# Designing a nanobody against a nucleoside triphosphate pyrophosphohydrolase

The target is a nucleoside triphosphate pyrophosphohydrolase from Rhodobacterales, and the binder is a nanobody. Residues are numbered sequentially along each chain as shown.

Target sequence: MTTAQMTFNGAKLALFVGRRLLVIERDDFAHIPYPGHWDFPGGGREGQETPEACALRETREEVGLEVDVSAITWRQSYERRNGRVWFFAAHLPAQRERDIVLGDEGQGWALVTPQWYLDHPLAVPHFADYLRQYLAHADGHAGPKRICR

Starting nanobody: EVQLQASGGGFVQPGGSLRLSCAASGYTSGFKLWGWFRQAPGKEREFVSAINTGSLGATYYADSVKGRFTISRDNSKNTVYLQMNSLRAEDTATYYCAPRYRGRNIFDADGYDYWGQGTQVTVSS

Co-folded model of the target and the binder:
């Protein structure tokens, strides 16, 4: 079974540039879902692409970053009312901040701490939940690194 | 081109209050967000607060001012305000407003293209 082993609607990427999370400010139009909320790079499936290819393509389109599939450290899918969505996490070196270029959609971008996102009233609630799950996983695997922070 | 007029600065004792305003004229359609930044002598321009111009009017604050400063706006006048309470010596700086049509990072001055002259806030000890 390939990585496209099931139907899915879209994919999102929790992308870390250094220690900070890259988030996109959604357009503030009253008619769209989650207007003005902070979103992750990602979007809907095109053609027959895999979930990873979907997330990485959308990241390139929305924030100008080429991210290799080998940078993905977490893969999880969730069943939503409108179908299955994928949530990935990936990490890039801090210097890649210089490469960020906002695409045609959204109001802007920011690099924030994970806690900033989790505490923000305009974080998309289910993406905050998914991020918590990733951080709990990463914290368990990164135990010794916490000593110096 | 857009023209930005910040005003309302002055001298105040610690614990006092000031209200800044910034009015935009010229090309003002399409603003997505207003930012307030400040710059003390010898330091880089730093983020203070921001407010979206859209229907939600989302607000953002630097940790150093949260709870003390309140940003607001009047879209019909193309004007943004910053109410500064419980002022401290470290708030002394020139305060700048800046609009963002599309930006890189809302917390970073590099994400803003247009700046006015600013207004001086001095909190005397």
């Amino acid at each position: 079974m390939t990585t496209a082993q099931m139907t899915f609607n879209g994919a999102k990427l929790a992308l870390f540039v250094g220690r900070r999370l890259l988030v996109i400010e959604r357009d503030d139009f009253a008619h769209i879902p989650y207007p003005g909320h902070w979103d992750f790079p990602g979007g809907g499936r095109e053609g027959q692409e895999t979930p990873e290819a979907c997330a990485l393509r959308e990241t390139r389109e929305e924030v100008g970053l080429e991210v290799d599939v080998s940078a993905i450290t977490w893969r999880q899918s969730y069943e939503r009312r409108n179908g299955r969505v994928w949530f990935f996490a990936a990490h890039l070196p801090a210097q890649r901040e210089r490469d960020i270029v906002l695409g045609d959609e959204g109001q802007g971008w920011a690099l924030v701490t994970p806690q900033w996102y989790l505490d923000h009233p305009l974080a998309v609630p289910h993406f905050a939940d998914y991020l918590r799950q990733y951080l709990a996983h990463a914290d368990g695997h990164a135990g010794p690194k916490r000593i110096c922070r | 081109e857009v023209q930005l007029q910040a005003s309302g600065g002055g001298f105040v004792q610690p614990g006092g209050s000031l209200r800044l305003s910034c009015a935009a004229s010229g090309y003002t359609s399409g603003f997505k967000l207003w930012g307030w930044f400040r710059q003390a002598p010898g330091k880089e321009r730093e983020f203070v607060s921001a407010i979206n111009t859209g229907s939600l009017g989302a607000t953002y604050y630097a940790d150093s001012v949260k709870g003390r400063f309140t940003i607001s706006r009047d879209n019909s006048k193309n004007t943004v305000y910053l109410q500064m309470n419980s002022l401290r010596a470290e708030d002394t700086a020139t305060y700048y407003c800046a609009p963002r049509y599309r930006g890189r990072n809302i917390f970073d001055a590099d994400g803003y293209d247009y700046w006015g002259q600013g207004t001086q806030v001095t909190v005397s000890s």

The structures and the outcomes below all come from computed predictions; nothing here was measured in a laboratory.

## CDR2 near D28 and CDR3 beside W109

Round 1 combined two edits, S55T in CDR2 and R104G in CDR3. The modelled interface improved, and the double variant became the incumbent. In the starting design, the binder's S55 hydrogen-bonded to the target's D28 through both its backbone and its side chain. T55 instead rested against the target's A30, while the neighbouring G57 picked up a backbone hydrogen bond to D28. In CDR3, R104 had lain against the target's W109 and paired with it backbone to backbone. G104 gave up the side-chain contact but kept the pairing, and the binder's I106 gained a backbone pairing with W109 too. The binder's Y60 lost its contact with W116. With gains and losses on both loops, the improvement cannot be assigned to either edit.

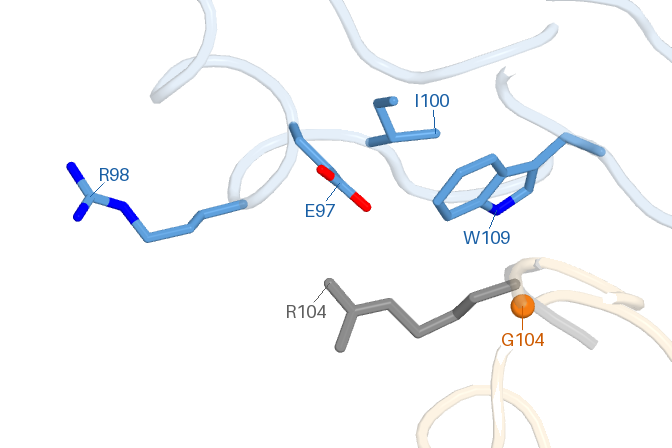
Close-up of the R104G edit, with the old side chain in gray, the new residue in orange and the target's E97, R98, I100 and W109 in blue. Dashes in these pictures mark polar contacts in a single prediction; only those that persist from model to model count as bonds in the text.

Round 2 brought I106L and D108S together, both in CDR3. This pair was predicted to bind better than the incumbent and replaced it. I106 had rested against the target's W38 while its backbone paired with W109, and L106 preserved both contacts. Position 108 changed more in character. The binder's D108 had sat close to the target's E97, two negative charges side by side, whereas S108 is neutral and made no lasting contact. Relief from that repulsion is a plausible reason for the gain, though the leucine arrived in the same round and may have contributed. Elsewhere, G57 lost its hydrogen bond to D28 and Y60 lost its contact with the target's H120, so the improvement came despite some losses.

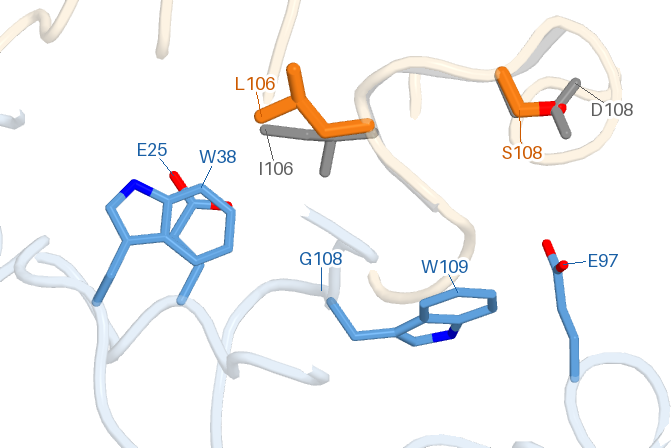
Close-up of the I106L and D108S edits, with the target's E25, W38, E97, G108 and W109.

## The CDR2 edge facing L122

Round 3 tested a single edit, A58Y, at the edge of CDR2. It underperformed the incumbent in silico, so the incumbent stayed. A58 is small and had only brushed the target's L122. Y58 reached much further, lying against H120, P121 and L122, and the binder's R102 gained a contact with the target's L102. Against this, the binder's L56 lost its backbone hydrogen bond to D28. More contact at the edited position therefore did not mean a better predicted interface. One possible reading is that the bulk of the tyrosine carries a cost that its new contacts do not repay.

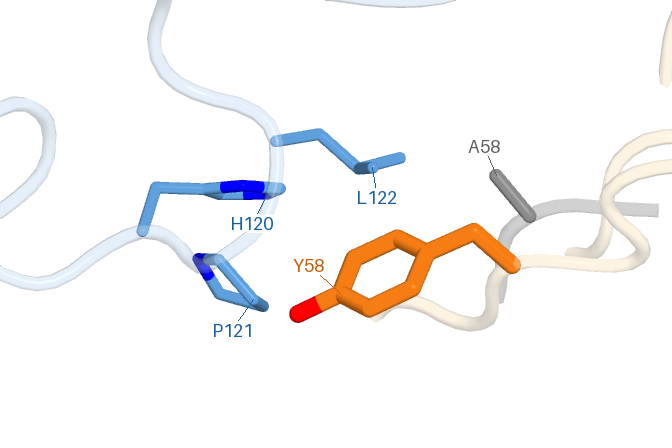
Close-up of the A58Y edit, with the target's H120, P121 and L122.

## The CDR3 stretch over W109 and W116

Round 4 made two edits in CDR3, N105G and F107S. The modelled interface deteriorated sharply, and the incumbent was kept. In the incumbent, N105 lay against the target's W109, while F107 filled a patch formed by A110, V112 and W116. With both residues changed, the model could no longer place the binder with confidence, so there are no reliable new contacts to describe. The exchange at 107 swapped a large aromatic ring for a small polar side chain, which would be expected to leave that mostly nonpolar patch poorly covered. Still, the glycine changed at the same time, and the two effects cannot be separated.

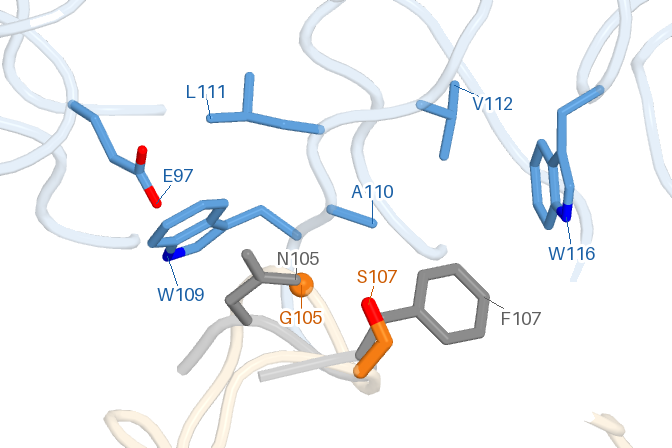
Close-up of the N105G and F107S edits, laid onto the earlier design's pose, with the target's E97, W109, A110, L111, V112 and W116.

In round 5 the only edit was N105P. It was predicted to bind far worse than the incumbent, which carried forward unchanged. N105 had been in contact with the target's W109, and F107 was untouched this time. Because the edit stood alone, the drop belongs to proline at position 105, at least in this version of the binder. How it did the damage is less clear: the binding position was again uncertain, so the contacts offer no explanation.

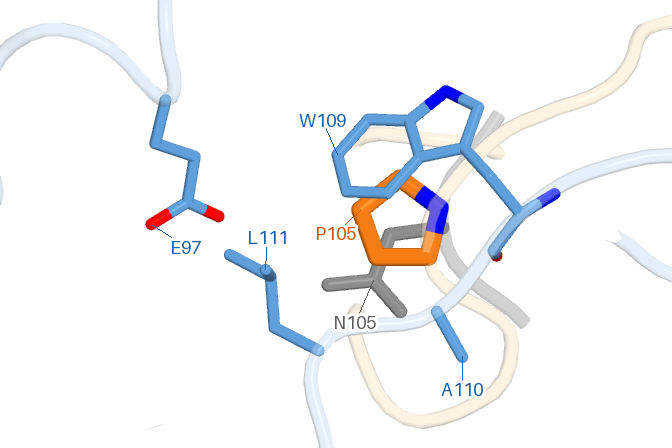
Close-up of the N105P edit, laid onto the earlier design's pose, with the target's E97, W109, A110 and L111.

Round 6 returned to the same two positions with N105R and F107P. The pair underperformed the incumbent by a wide margin in silico, and the incumbent remained in place. As before, the starting point was N105 against W109 and F107 over A110, V112 and W116, and as before the edited binder had no dependable placement. Arginine is longer than asparagine and positively charged; proline lacks phenylalanine's aromatic ring. Losing that ring again offers a reasonable explanation, but not a proven one, since no round so far had changed F107 by itself.

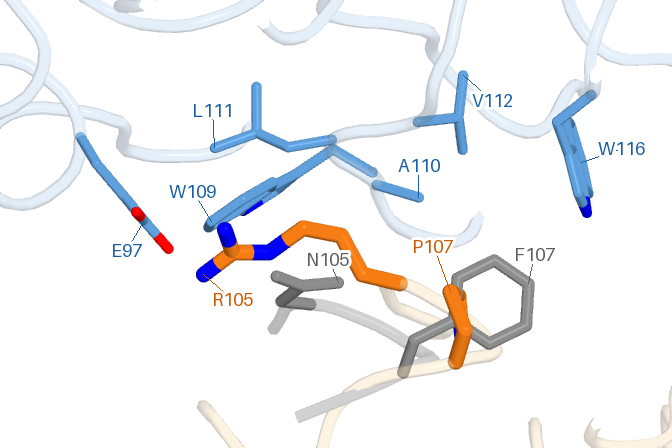
Close-up of the N105R and F107P edits, laid onto the earlier design's pose, with the target's E97, W109, A110, L111, V112 and W116.

## CDR2 against D28

Round 7 carried the edit L56R, in CDR2. The modelled interface became much worse, and the incumbent held. L56 had offered a backbone hydrogen bond to the target's D28 and had rested against both D28 and L122. R56 came near D28, P35, H37 and L122 without settling firmly on any of them, and the neighbouring T55 lost its own backbone hydrogen bond to D28. On charge alone, an arginine beside an aspartate might look attractive, yet no salt bridge formed. The side chain's length is a likely problem at this spot.

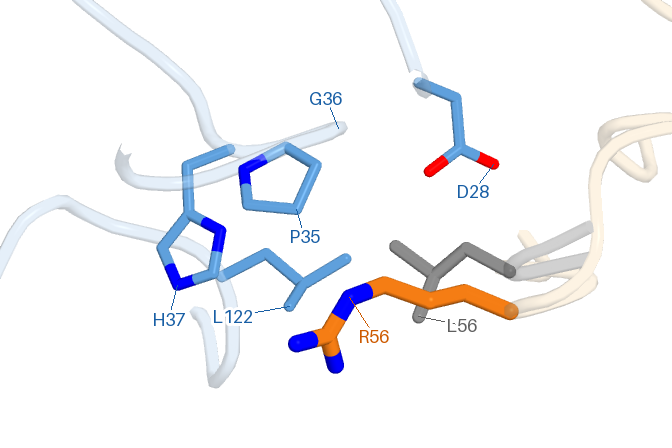
Close-up of the L56R edit, with the target's D28, P35, G36, H37 and L122.

Round 8 stayed at this position with L56T. This edit outperformed the incumbent in silico and became the new incumbent. T56 kept everything L56 had provided: the backbone hydrogen bond to D28 and the contacts with D28 and L122. It also added a hydrogen bond from its side chain to D28. Leucine has no group that could do this, while threonine carries a hydroxyl on a short side chain. That extra polar contact with an acidic residue probably accounts for the gain, and since this was the only edit, the credit is its own.

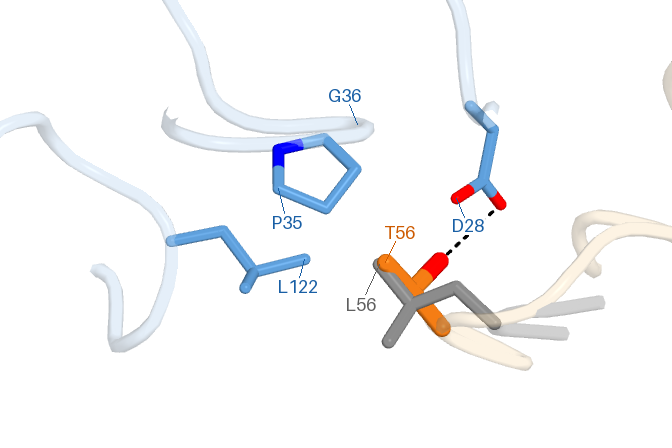
Close-up of the L56T edit, with the target's D28, P35, G36 and L122.

## CDR1 and CDR2 near Q107 and E25

Round 9 moved to CDR1 with the edit K32N. The variant was predicted to bind better and was carried forward. K32 had lingered near the target's Q107 without a firm contact. N32 lay against Q107, and its side chain formed a hydrogen bond to that residue's backbone. Asparagine is shorter than lysine and uncharged, but still polar, which seems to suit close contact with a backbone. Here too a single edit earned the whole improvement.

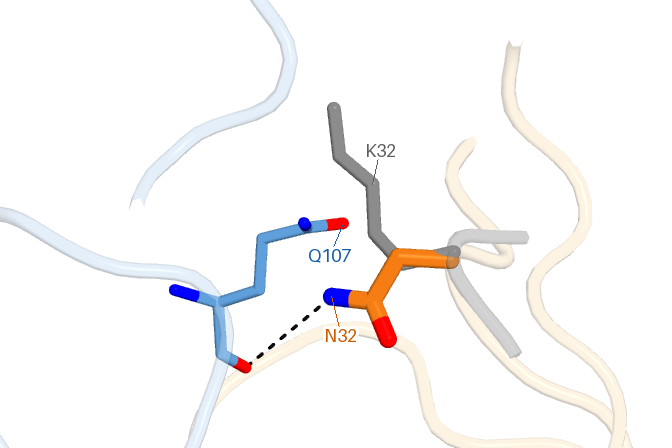
Close-up of the K32N edit, with the target's Q107.

Round 10 tried N52R in CDR2. It fared far worse than the incumbent in the predictions and was not carried forward. The contacts at position 52 itself would suggest the opposite. N52 had made one hydrogen bond to the target's E25. R52 formed a salt bridge with E25, lay against E25 and G36, and sent a side-chain hydrogen bond to the backbone of G36. The losses were next door: N32 no longer rested against Q107, and T55 lost a hydrogen bond to D28. Perhaps the larger side chain disturbed its neighbours, but the contacts do not fully explain so large a drop.

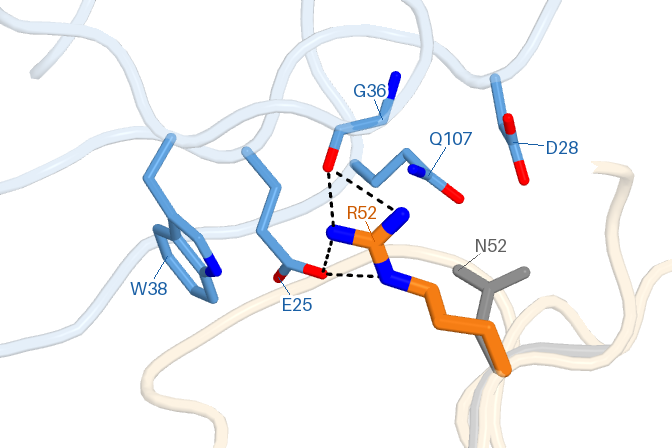
Close-up of the N52R edit, with the target's E25, D28, G36, W38 and Q107.

## CDR3 from the target's L102 to its W109

Round 11 joined R102L and G104E, both in CDR3. The modelled interface collapsed relative to the incumbent, which stayed. R102 had been a busy residue. Its side chain hydrogen-bonded to the backbone of the target's G103, D104, E105 and G106, and it rested against L102, D104 and Q107 of the target. G104 had contributed its backbone pairing with W109. After the edits the binder could not be placed reliably. A leucine side chain cannot form hydrogen bonds, so the loss of R102's network is a sensible suspect. The glutamate at 104 came with it, however, and its share is unknown.

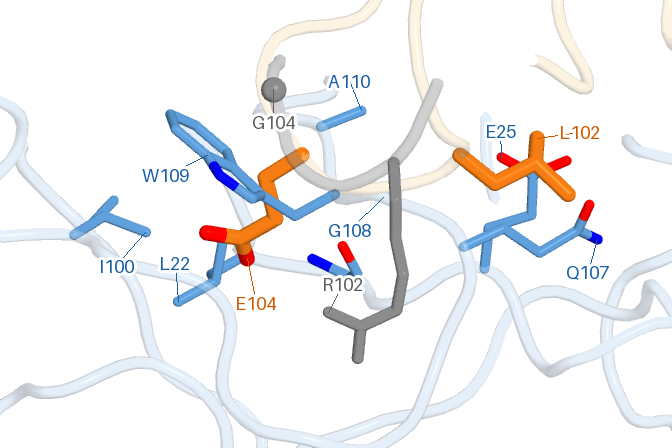
Close-up of the R102L and G104E edits, laid onto the earlier design's pose, with the target's L22, V23, E25, I100, Q107, G108, W109 and A110.

## The L122 edge and the W109 strand

Round 12 repeated A58Y, now in a binder carrying T56 and N32. It again underperformed the incumbent in silico, and the incumbent was retained. Y58 made the same contacts as before, with the target's H120, P121 and L122, where A58 had only grazed L122. This time no other contact was lost, so the list of contacts gives no reason for the poorer result. The cost of a bulky side chain at this edge remains a possibility.

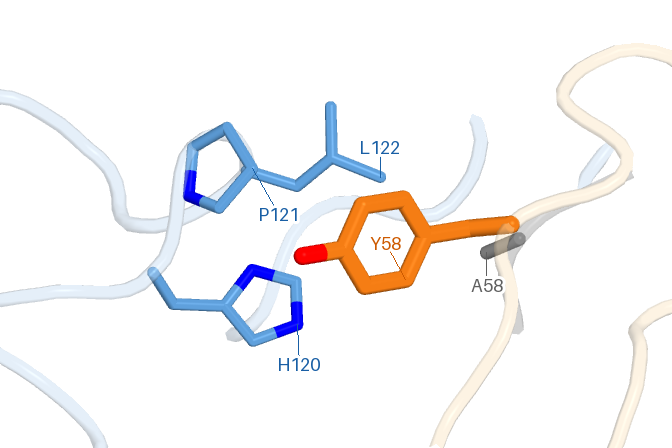
Close-up of the A58Y edit in the later binder, with the target's H120, P121 and L122.

Round 13 substituted N105I in CDR3. The variant was predicted to bind worse than the incumbent, which continued. Unlike the earlier edits at this position, this one left the binder confidently placed, and I105 still lay against the target's W109 just as N105 had. The one recorded loss was in CDR2, where T55 gave up a hydrogen bond to D28. Contact with W109 is evidently not the whole requirement at position 105, and the contacts do not show what else is.

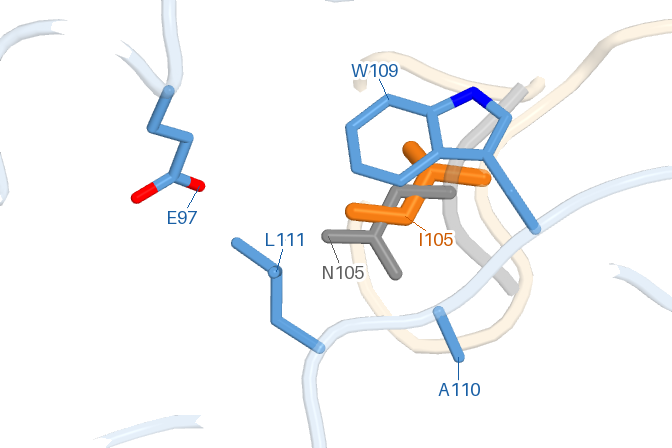
Close-up of the N105I edit, with the target's E97, W109, A110 and L111.

Round 14 coupled N32Q in CDR1 with L106W in CDR3. The modelled interface deteriorated markedly, leaving the incumbent in place. W106 kept the backbone pairing with W109 and spread over W38, Q107 and G108 of the target, a wider reach than L106 had. T56 also gained contact with L122. At position 32, though, Q32 merely hovered near Q107, and the hydrogen bond that N32 had made to its backbone was gone. Glutamine carries the same amide group on a longer side chain, so the extra length may have spoiled the fit. How much of the drop came from the tryptophan cannot be told.

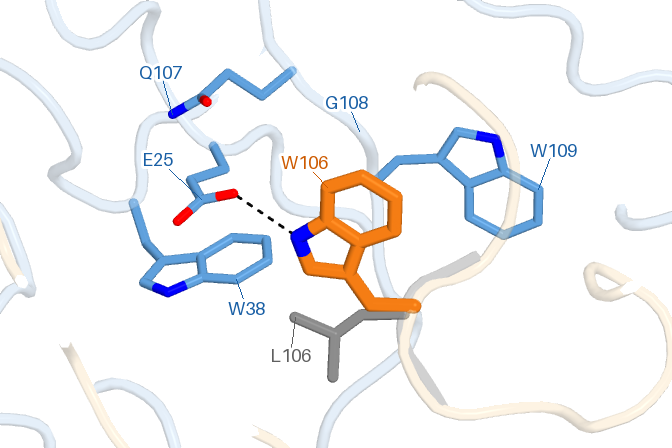
Close-up of the L106W edit, with the target's E25, W38, Q107, G108 and W109.

Round 15 made one edit, G104R, putting back the arginine of the starting design. It outperformed the incumbent in silico and took its place. The backbone pairing between position 104 and the target's W109 was the same before and after, and the arginine side chain made no listed contact of its own. Nearby, N52 gained a hydrogen bond to Q107 while N32 stopped resting against that residue. These small shifts do not clearly explain the improvement. The result does show that arginine was preferred to glycine in this later binder, whatever glycine's part in the first round had been.

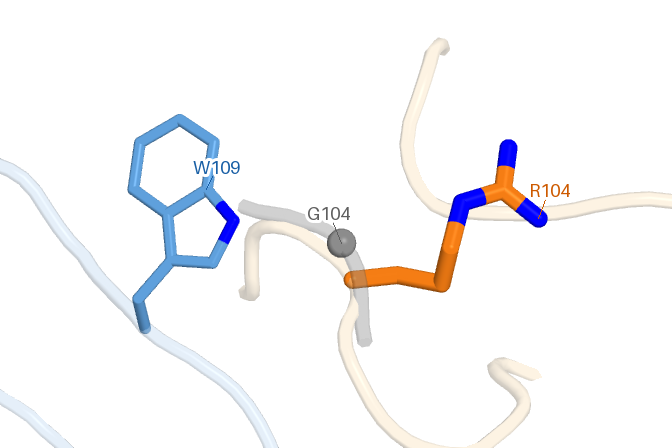
Close-up of the G104R edit, with the target's W109.

## CDR2 and CDR3 around the restored R104

Round 16 placed A58Y in the binder that now carried R104. The edit was predicted to bind far worse, and the incumbent was unchanged. Y58 once more lay against the target's H120, P121 and L122. This time the surroundings suffered: N52 lost its hydrogen bond to Q107, and Y60 lost its contact with W116. Crowding by the large ring would fit these losses, and it would also fit the earlier results at this position.

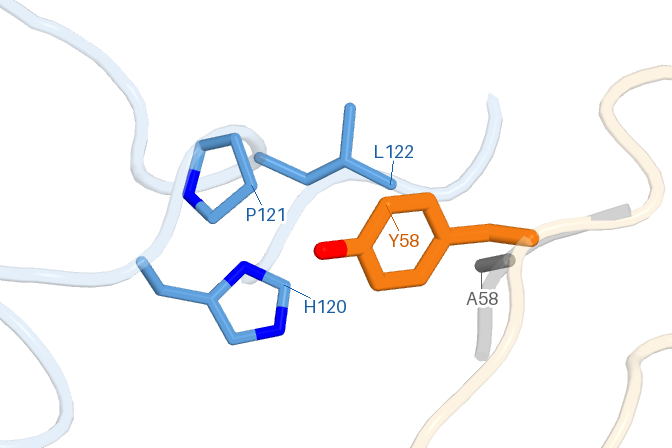
Close-up of the A58Y edit in the binder carrying R104, with the target's H120, P121 and L122.

Round 17 brought back N105P in this same setting. The modelled interface was essentially unchanged, so the incumbent was kept. P105 rested against the target's W109, as N105 did, and the binder was placed without difficulty. The same edit had been severely damaging earlier. Between the two tests the binder had acquired T56, N32 and R104, so the penalty for proline appears to depend on its surroundings. Which of those changes matters is not known.

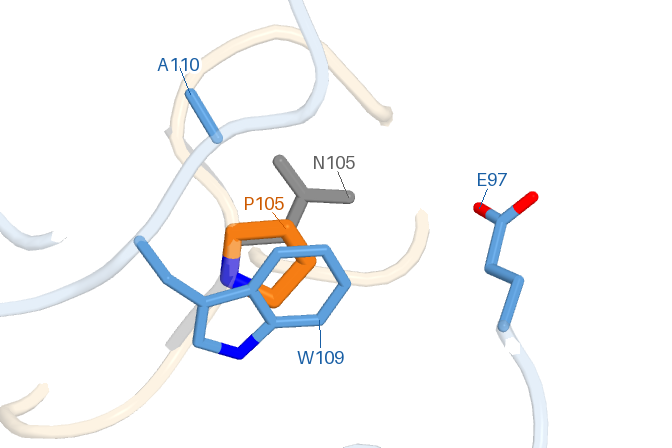
Close-up of the N105P edit in the binder carrying R104, with the target's E97, W109 and A110.

Round 18 combined N52R and A58Y, both in CDR2. The pair fell far short of the incumbent in silico and was dropped. R52 gained its salt bridge with E25, its contacts with E25 and G36, and its side-chain hydrogen bond to the backbone of G36. In exchange, N52's hydrogen bonds to E25 and Q107 disappeared. Y58 covered H120, P121 and L122, and the side chain of T55 hydrogen-bonded to the backbone of D28. Two enlarged side chains thus brought many new contacts and a poorer prediction, in line with the results for each edit alone.

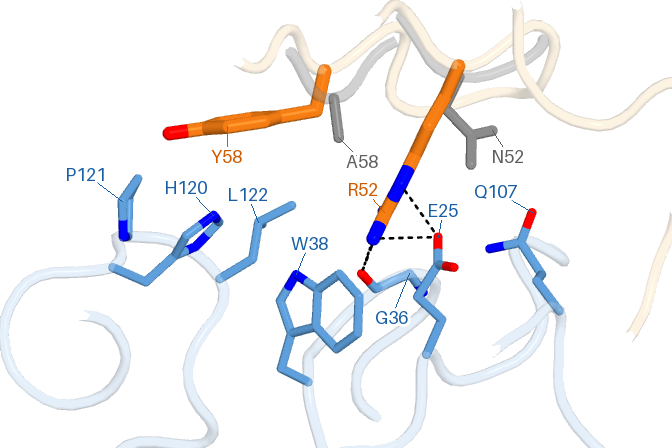
Close-up of the N52R and A58Y edits, with the target's E25, G36, W38, Q107, H120, P121 and L122.

The best design overall was therefore the incumbent from round 15. It differs from the starting nanobody by K32N, S55T, L56T, I106L and D108S, and it is predicted to bind far better.

Final nanobody: EVQLQASGGGFVQPGGSLRLSCAASGYTSGFNLWGWFRQAPGKEREFVSAINTGTTGATYYADSVKGRFTISRDNSKNTVYLQMNSLRAEDTATYYCAPRYRGRNLFSADGYDYWGQGTQVTVSS

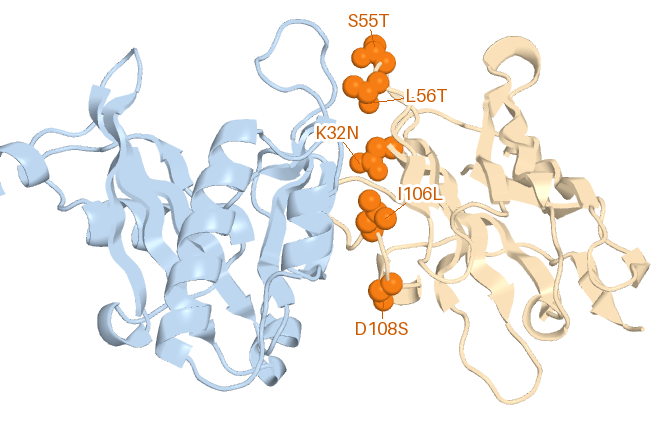
The whole final complex, with the target in pale blue, the binder in pale orange and the side chains that differ from the start as orange spheres.

## What this target wants from a binder

The predictions favor short, polar side chains where CDR1 and CDR2 meet the target. Asparagine at 32 suits the backbone of Q107, and threonine at 56 suits D28; each was an improvement on its own. Asparagine at 52 serves E25 and Q107, and arginine there was much worse despite its salt bridge. Position 58 is best left as alanine, since tyrosine lost in every setting tried. Threonine at 55 is favored less certainly, because it arrived together with another edit.

In CDR3, the predictions favor keeping F107 over A110, V112 and W116, and R102 along the loop from G103 to G106. Both positions were changed only in pairs, so the evidence is suggestive. Leucine at 106 fits against W38, and a neutral residue at 108 avoids placing a negative charge beside E97, though these two edits were never separated. Arginine at 104 was better than glycine in the later binder. At 105, asparagine is the safe choice: isoleucine was worse, and proline ranged from harmful to neutral depending on its surroundings. R100, which forms a salt bridge with E25, and Y60, which contacts W38, W116 and H120, were never varied; their contacts argue for keeping them.

The broader lesson is to avoid judging an edit by the new contacts it makes. On this target, larger side chains at 52 and 58 gained contacts and still lost in the predictions, while modest changes that added a well-placed hydrogen bond did better.